The starting design is a nanobody set against a helical face of a bacterial bAvd-like domain-containing protein.

Target: MSSGSIPTVYVQWETFLHWLLDRTEGFPKRLRFTLTSRIDNRALDVFERLVEARYSRDKINLLSAINRDLEILRLLLRIAHDRRALDHRAFDHATVQIDTTGRMIGGWLRQQRQRSNTR

Starting nanobody: DVQLQASGGGSVQAGGSLRLSCVASQNLSSFYAIGWYRQVPGSQRERVALIRKGRIFYAGSVEGRFTISRDNAKNSIYLQMNNLKPEDSAVYYCRAFRGGFYWGQGTQVTVSS

A model of the two together, with the target as the first chain:
């Protein structure tokens, strides 16, 4: 697993993104334009929003959008598991990585809300 | 510092085709990702097509109609847009990622019904 140190949220998500794209590449072709595409695009959206959050003054909105994206990804991955495109071990791994990312986003949001209150 | 120059926009009737070009100031292999985004006034920019580590991603609304490609020798990416629809009308931007995002100047695409 990638959790040997305290990685930044970018390292955490990029590592997971590589793993996830490898898994979705193996999904049945019949799912390519529906389930696979939605999972891939949502995961890319999270990555892009994380990078944008470094430079944006609108961090709270970007981080909140990432939380919504993470929830949607959880649902899409459950569907992938139900359709046997993702085995149980892979589904458990993805759940752990999404939860780990969510905790990091939660901490970042709390920090930003404290700064917003002192301005 | 990365510079991107997009071109090839214009006016076309619905069902028509356009090809956008984006020339980068650096070797395309130096970018983690590079692609096309579009923006309708009053809306956020949306990802249209992306090349990331050799893998290509399309927005669902353009899949099957648009094709992104690259020419490493010319440091260029292209967006072939076929079967254009009025809802494809937007300012199109190229964007590269390497430690941060770099935006090109926009090129207007207008599709009349």
């Amino acid at each position: 697993m990638s959790s040997g140190s305290i990685p930044t949220v970018y390292v955490q998500w990029e590592t997971f993104l590589h793993w996830l794209l490898d898994r979705t590449e193996g999904f049945p072709k019949r799912l390519r334009f529906t389930l696979t595409s939605r999972i891939d695009n949502r995961a890319l959206d999270v990555f892009e929003r994380l990078v944008e959050a470094r430079y944006s003054r609108d961090k709270i909105n970007l981080l909140s959008a990432i939380n919504r994206d993470l929830e949607i990804l959880r649902l899409l991955l459950r569907i992938a598991h139900d359709r046997r495109a993702l085995d149980h071990r892979a589904f458990d791994h993805a759940t752990v990585q999404i939860d780990t990312t969510g905790r990091m986003i939660g901490g970042w949001l709390r920090q930003q809300r404290q700064r917003s209150n002192t301005r | 510092d990365v510079q991107l120059q997009a071109s090839g926009g214009g006016s076309v009737q619905a069902g028509g085709s356009l090809r956008l070009s984006c020339v980068a100031s650096q070797n395309l292999s130096s970018f983690y990702a590079i692609g096309w985004y579009r923006q309708v006034p009053g809306s956020q920019r949306e990802r249209v097509a992306l090349i990331r580590k050799g893998r290509i991603f399309y927005a669902g609304s353009v899949e099957g109609r648009f094709t992104i490609s690259r020419d490493n020798a010319k440091n260029s990416i292209y967006l072939q847009m076929n079967n254009l629809k009025p809802e494809d009308s937007a300012v199109y931007y190229c964007r590269a990622f390497r430690g941060g995002f770099y935006w090109g100047q926009g090129t207007q695409v207008t599709v009349s019904s």

Residues are numbered sequentially along each chain, not by an antibody scheme. Every structure and outcome here is a computer prediction, and none comes from an experiment.

The binder's CDR2 lies over the target's Leu17, His18, Leu21 and Leu44, while its CDR3 covers the target's Phe47 and Val51. From CDR1, Tyr32 reaches the target's Glu14. The binder's Tyr37, Arg47 and Arg95 converge on the target's Glu48. Each new design is compared with the template, meaning the best design so far.

The binder's Phe57 rests on the target's Leu21, Asp40 and Leu44, and its Phe101 on Glu48 and Val51. Does changing phenylalanine 57 to tyrosine and phenylalanine 101 to tryptophan hurt binding?

Yes, predicted binding falls sharply, and no reliable pose emerges. The added hydroxyl or the larger ring may not fit, but their effects cannot be separated.

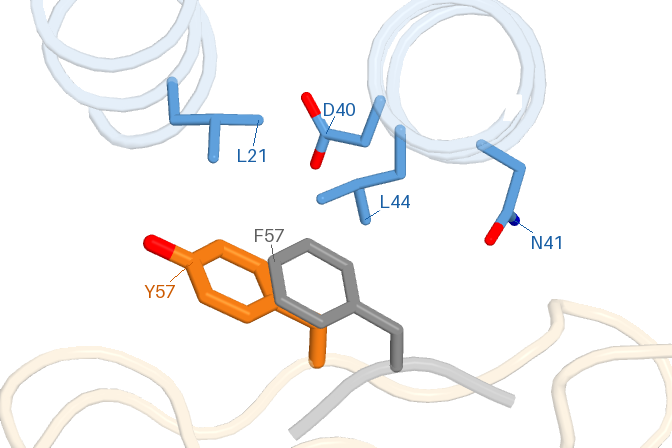
Phenylalanine 57 to tyrosine near the target's Leu21, Asp40 and Leu44, with the old side chain gray, the new one orange and target residues blue. These views use one predicted model apiece and draw its polar contacts as dashes; the description keeps to bonds found in a majority of the models.

The binder's Arg52 touches the target's Leu17 and hydrogen-bonds to His18, while its Arg95 forms a salt bridge with Glu48. Would you keep or drop a design changing arginine 52 to asparagine and arginine 95 to tyrosine?

Drop it; modelled binding suffers badly, and the pose is uncertain. Removing the charge facing Glu48 is a plausible cause, though asparagine may also be to blame.

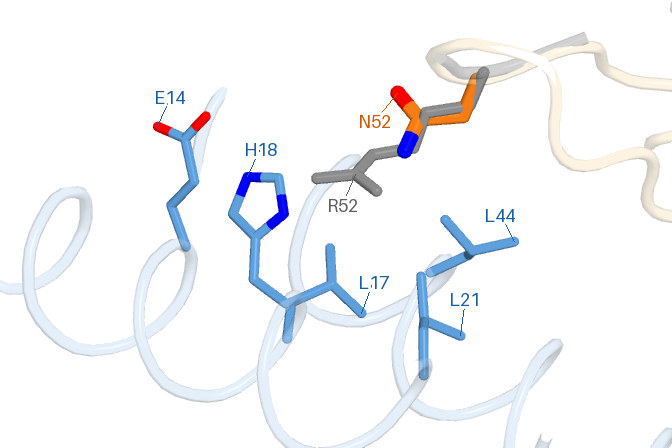
Arginine 52 to asparagine, overlaid on the template's pose, near the target's Leu17 and His18.

In CDR2, Arg55 lies against the target's Leu21, hydrogen-bonds to its backbone and to Thr24, and pairs with Asp40. Phe57 shares Leu21 and Asp40. Does changing arginine 55 to lysine and phenylalanine 57 to tyrosine cost affinity?

Yes, much predicted affinity is lost, with no dependable pose. Lysine keeps the charge but cannot reproduce arginine's spread of hydrogen bonds, which may matter here. Tyr57 is again a suspect.

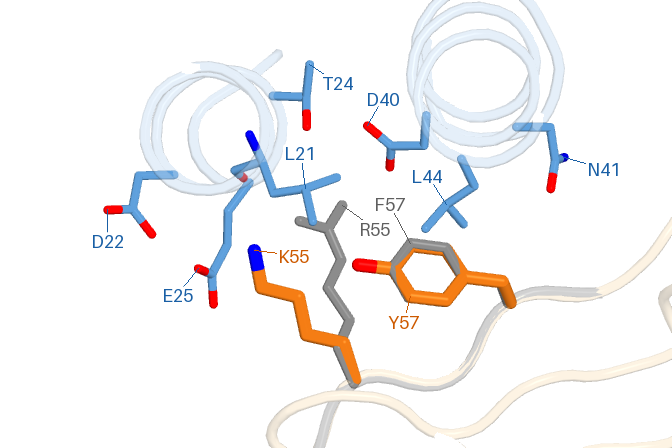
Arginine 55 to lysine and phenylalanine 57 to tyrosine, overlaid on the template's pose, near the target's Leu21, Thr24 and Asp40.

The binder's Tyr32 touches and hydrogen-bonds to the target's Glu14, and its Arg55 holds Leu21, Thr24 and Asp40. Could you tell me how binding shifts on changing tyrosine 32 to phenylalanine and arginine 55 to lysine?

It shifts downward in the prediction, and the binder's placement is unclear. Phenylalanine lacks the hydroxyl that can bond to Glu14, so both changes may sacrifice polar contacts.

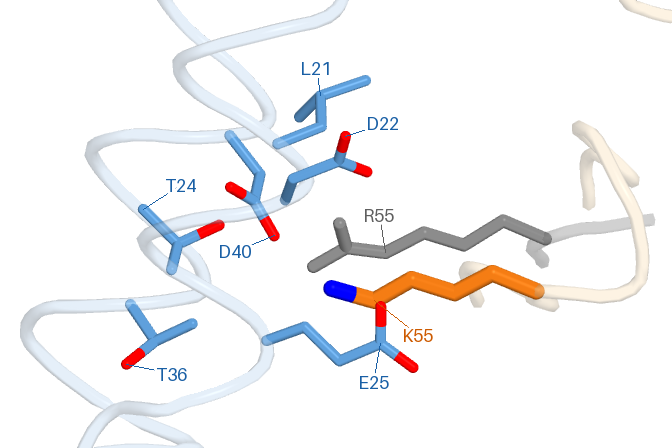
Arginine 55 to lysine near the target's Leu21, Thr24 and Asp40.

Gly100, in the binder's CDR3, has no lasting contact with the target. Does changing glycine 100 to tyrosine hurt binding?

Yes, computed binding is much weaker, and no trustworthy pose is found. A large, rigid ring may be hard to accommodate here.

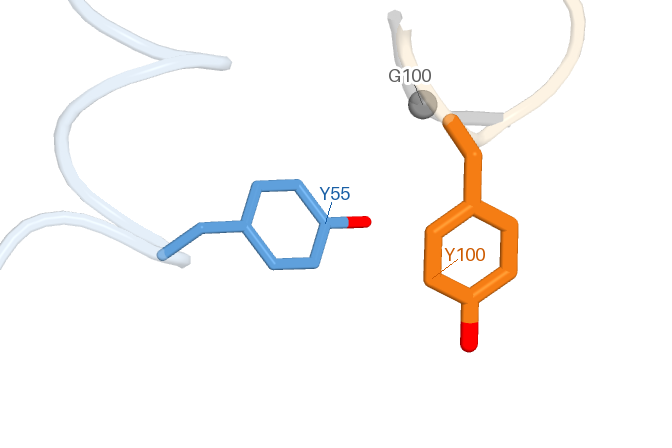
Glycine 100 to tyrosine, overlaid on the template's pose, near the target's Tyr55.

Starting from that same uninvolved glycine, would you keep or drop a change of glycine 100 to leucine?

Keep it; predicted binding improves, and this becomes the template. Leu100 settles against the target's Tyr55, probably adding hydrophobic contact with a more adaptable shape than tyrosine offers. Elsewhere, the binder's Arg55 trades its salt bridge to Asp40 for bridges to Asp22 and Glu25.

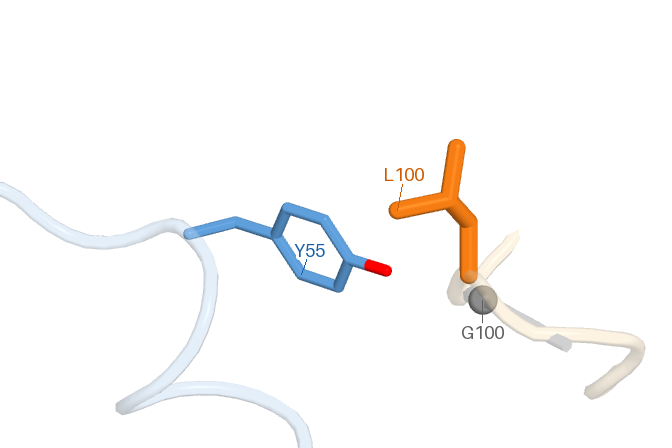
Glycine 100 to leucine beside the target's Tyr55.

Besides those new bridges, the binder's Arg55 still touches the target's Leu21 and bonds to its backbone. Does changing only arginine 55 to lysine cost affinity?

Yes, predicted affinity drops steeply, leaving no reliable pose. In this template, positive charge alone seems insufficient, perhaps because arginine's hold on Leu21 matters.

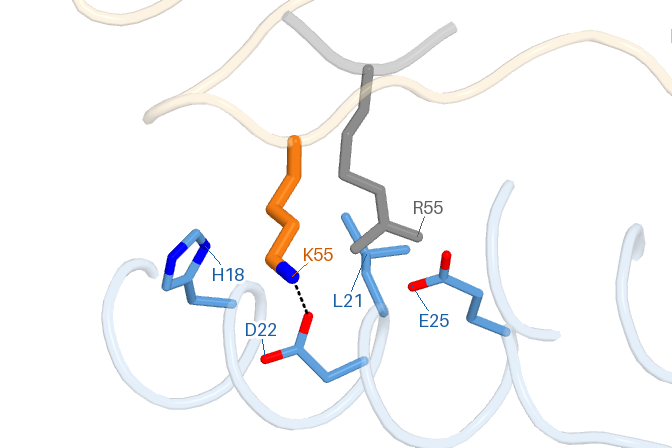
Arginine 55 to lysine near the target's Leu21, Asp22 and Glu25.

Phe31, in CDR1, has no steady partner on the target, whereas the binder's Arg55 engages Leu21, Asp22 and Glu25. How does binding shift on changing phenylalanine 31 to leucine and arginine 55 to lysine?

It shifts far downward in the model, again without a settled pose. The lysine alone did as much, so this says little about Leu31.

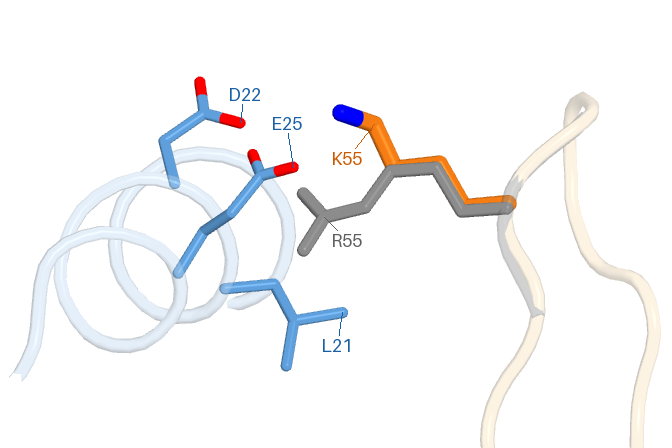
Arginine 55 to lysine, overlaid on the template's pose, near the target's Leu21, Asp22 and Glu25.

In the current template, the binder's Arg52 pairs with the target's Glu14, and its Arg55 with Asp22 and Glu25. Does changing arginine 52 to leucine and arginine 55 to lysine hurt binding?

No, it helps predicted binding, and both changes enter the template. Leu52 lies against the target's His18, and Lys55 keeps the acidic partners while releasing Leu21. The binder's Tyr32 gains packing on Glu14, and its Lys53 loses a hydrogen bond to His18. Since Lys55 alone fared poorly, Leu52 makes the difference, perhaps by seating CDR2 more snugly. Whether lysine beats arginine beside Leu52 is untested.

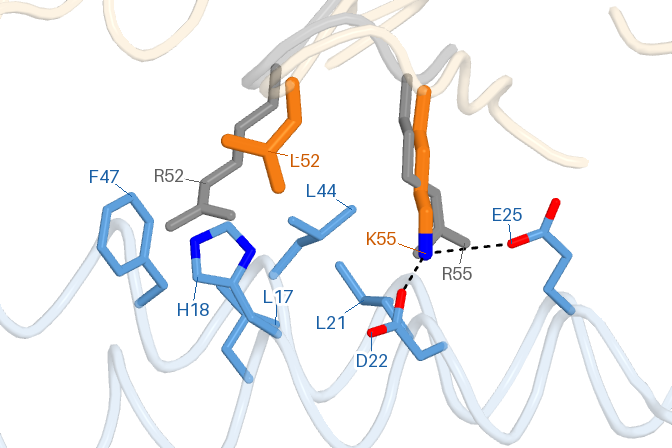
Arginine 52 to leucine and arginine 55 to lysine near the target's His18, Asp22 and Glu25.

Neither Phe31 nor CDR3's Arg98 steadily touches the target. Would you keep or drop a design changing phenylalanine 31 to leucine and arginine 98 to lysine?

Keep it; modelled binding improves, and the template takes both changes. Neither new residue engages the target, so contacts do not explain the gain or show which change earns it.

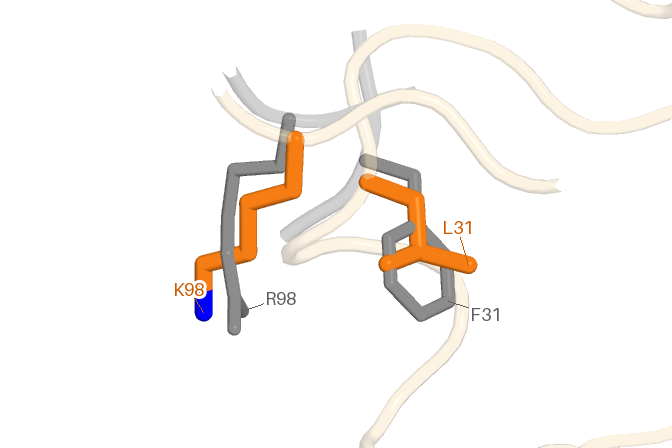
Phenylalanine 31 to leucine and arginine 98 to lysine, with no target residue close enough to draw.

The binder's Tyr32 now hydrogen-bonds to the target's Glu14 and His18 and packs against Glu14 and Phe47. Its Gly99 only grazes the target's Arg54 and Tyr55. Does changing tyrosine 32 to isoleucine and glycine 99 to lysine cost affinity?

Yes, the predicted loss is large. Ile32 merely brushes Glu14 and Phe47, and Lys99 hardly reaches Val51. The binder's Leu52 gains the target's Leu17 and its Glu63 pairs with the target's Arg32, but its Leu50 leaves Leu44 and its Phe57 leaves Leu21. Losing tyrosine's reach and hydroxyl is a likely cause, though Lys99 may contribute.

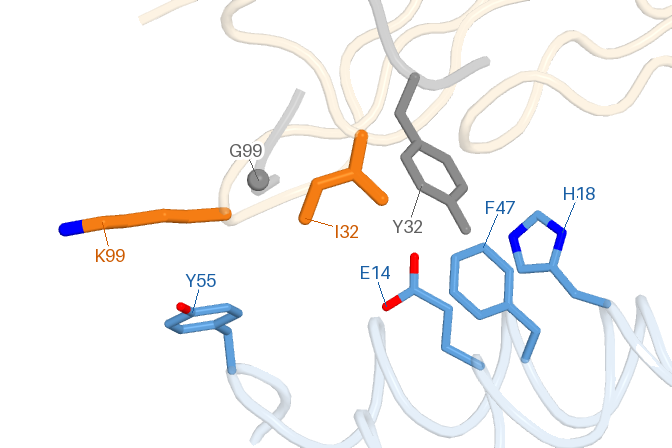
Tyrosine 32 to isoleucine and glycine 99 to lysine near the target's Glu14, His18, Phe47 and Tyr55.

Leu28 and Ser29, in CDR1, make no regular target contact. Can you tell me how binding shifts, if at all, on changing leucine 28 to isoleucine and serine 29 to aspartate?

It hardly shifts in the prediction, and the template stays. Both new residues remain outside the interface, which probably explains this.

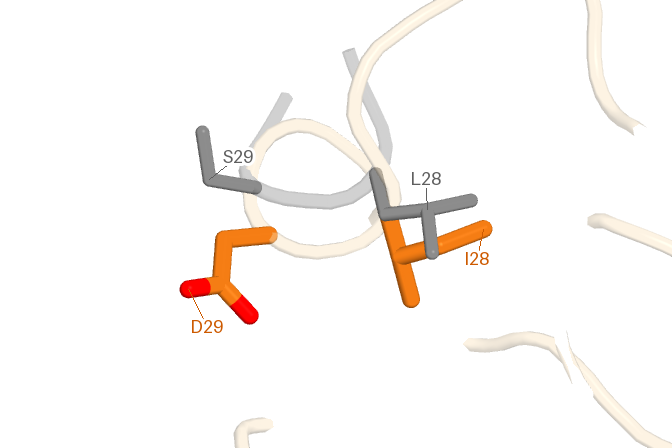
Leucine 28 to isoleucine and serine 29 to aspartate, with no target residue in drawing range.

The binder's Leu100 rests on the target's Tyr55, and its Phe101 on Glu48 and Val51. Does changing leucine 100 to isoleucine and phenylalanine 101 to methionine hurt binding?

Yes, it hurts computed binding. Ile100 still meets Tyr55, but Met101 retains only Val51. A flexible chain may cover this patch less well than a flat ring, although isoleucine's branching could also matter.

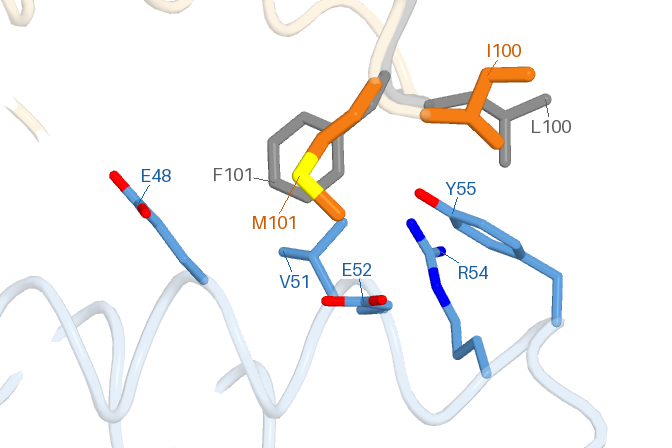
Leucine 100 to isoleucine and phenylalanine 101 to methionine near the target's Glu48, Val51 and Tyr55.

Would you keep or drop leucine 28 to isoleucine by itself, at a binder position with no steady target contact?

Either way; predicted binding is about the same, so the template keeps leucine. Ile28 finds no partner, and the similar side chains seem interchangeable.

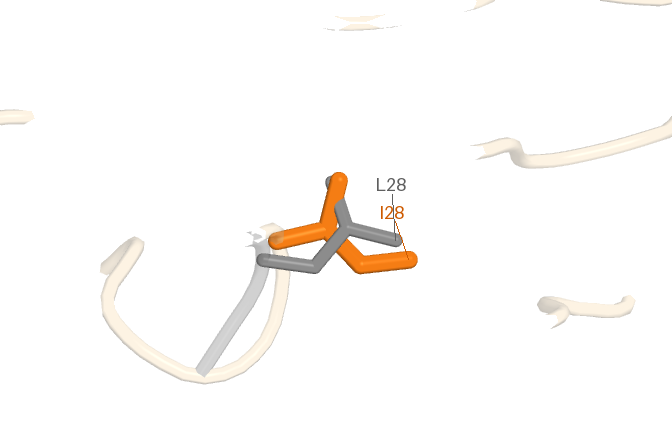
Leucine 28 to isoleucine, with no target residue near enough to show.

The binder's Ser29 also sits outside the interface. Does changing serine 29 to aspartate alone cost affinity?

No, modelled affinity is preserved, and the template is unchanged. Asp29 makes no lasting contact, so its charge is presumably too remote from the acidic target face to matter.

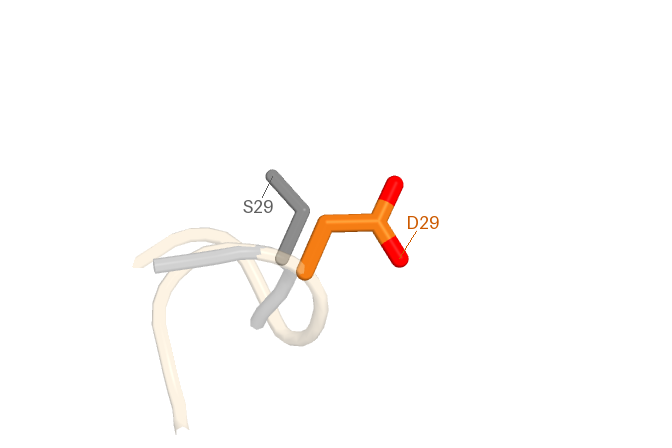
Serine 29 to aspartate, with no target residue close enough to appear.

In CDR2, Leu50 lies on the target's Leu44 and Leu52 on His18. How does binding shift on changing leucine 50 to lysine and leucine 52 to glycine?

It shifts sharply downward in the prediction, with no dependable pose. Placing a charge against Leu44 and removing the side chain beside His18 could each undermine the packing.

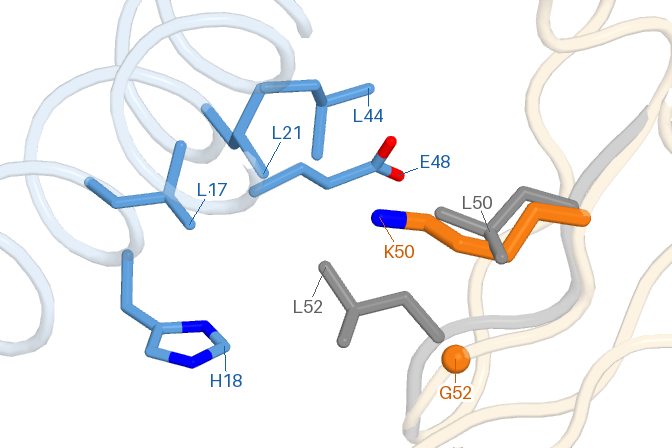
Leucine 50 to lysine and leucine 52 to glycine, overlaid on the template's pose, near the target's His18 and Leu44.

The binder's Tyr32 links the target's Glu14, His18 and Phe47. Does changing tyrosine 32 to arginine hurt binding?

Yes, predicted binding is far weaker. Arg32 forms a salt bridge with Glu14 but gives up His18 and Phe47, and the binder's Leu50 loses Leu44. Charge pairing apparently cannot replace a ring that both packs and hydrogen-bonds.

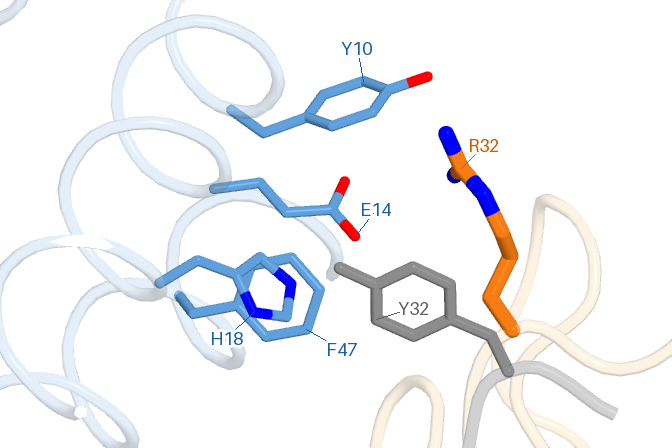
Tyrosine 32 to arginine near the target's Glu14, His18 and Phe47.

The best design overall carries Leu31, Leu52, Lys55, Lys98 and Leu100. It is predicted to bind far better than the start, with a confidently modelled interface.

Final nanobody: DVQLQASGGGSVQAGGSLRLSCVASQNLSSLYAIGWYRQVPGSQRERVALILKGKIFYAGSVEGRFTISRDNAKNSIYLQMNNLKPEDSAVYYCRAFKGLFYWGQGTQVTVSS

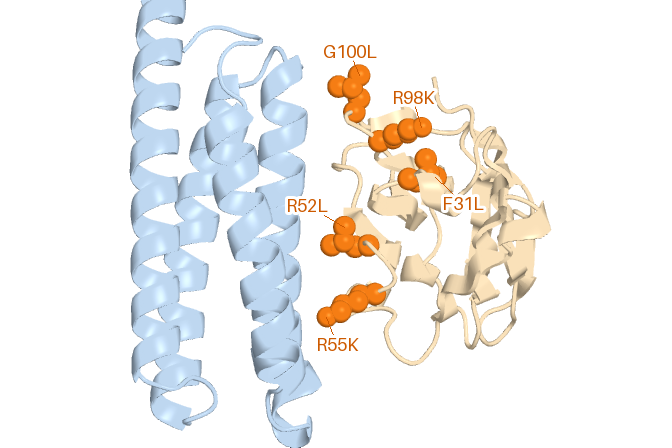
The final complex, with the target pale blue, the binder pale orange and side chains that differ from the start as orange spheres.

What does this target want from a binder? The predictions favor hydrophobic packing flanked by positive charges. On the binder, that means Leu50 and Phe57 over the target's Leu44, Leu52 against His18, Phe97 and Phe101 around Val51, and Leu100 on Tyr55. Binder position 32 is best served by tyrosine, which joins Glu14, His18 and Phe47.

The target's acidic residues take basic partners: the binder's Arg47 for Asp45 and Glu48, its Arg95 for Glu48, and its position 55 for Asp22 and Glu25. Lysine at that position is favored only in company with Leu52. Binder positions 28 and 29 tolerate the changes tried.

The predictions argue against tyrosine at binder position 100 and against trading Tyr32 for a salt bridge. Less certainly, since these changes came in pairs, they discourage replacing the binder's Phe57, Arg95 or Phe101, adding charge at its position 50, or shrinking its position 52 to glycine or asparagine.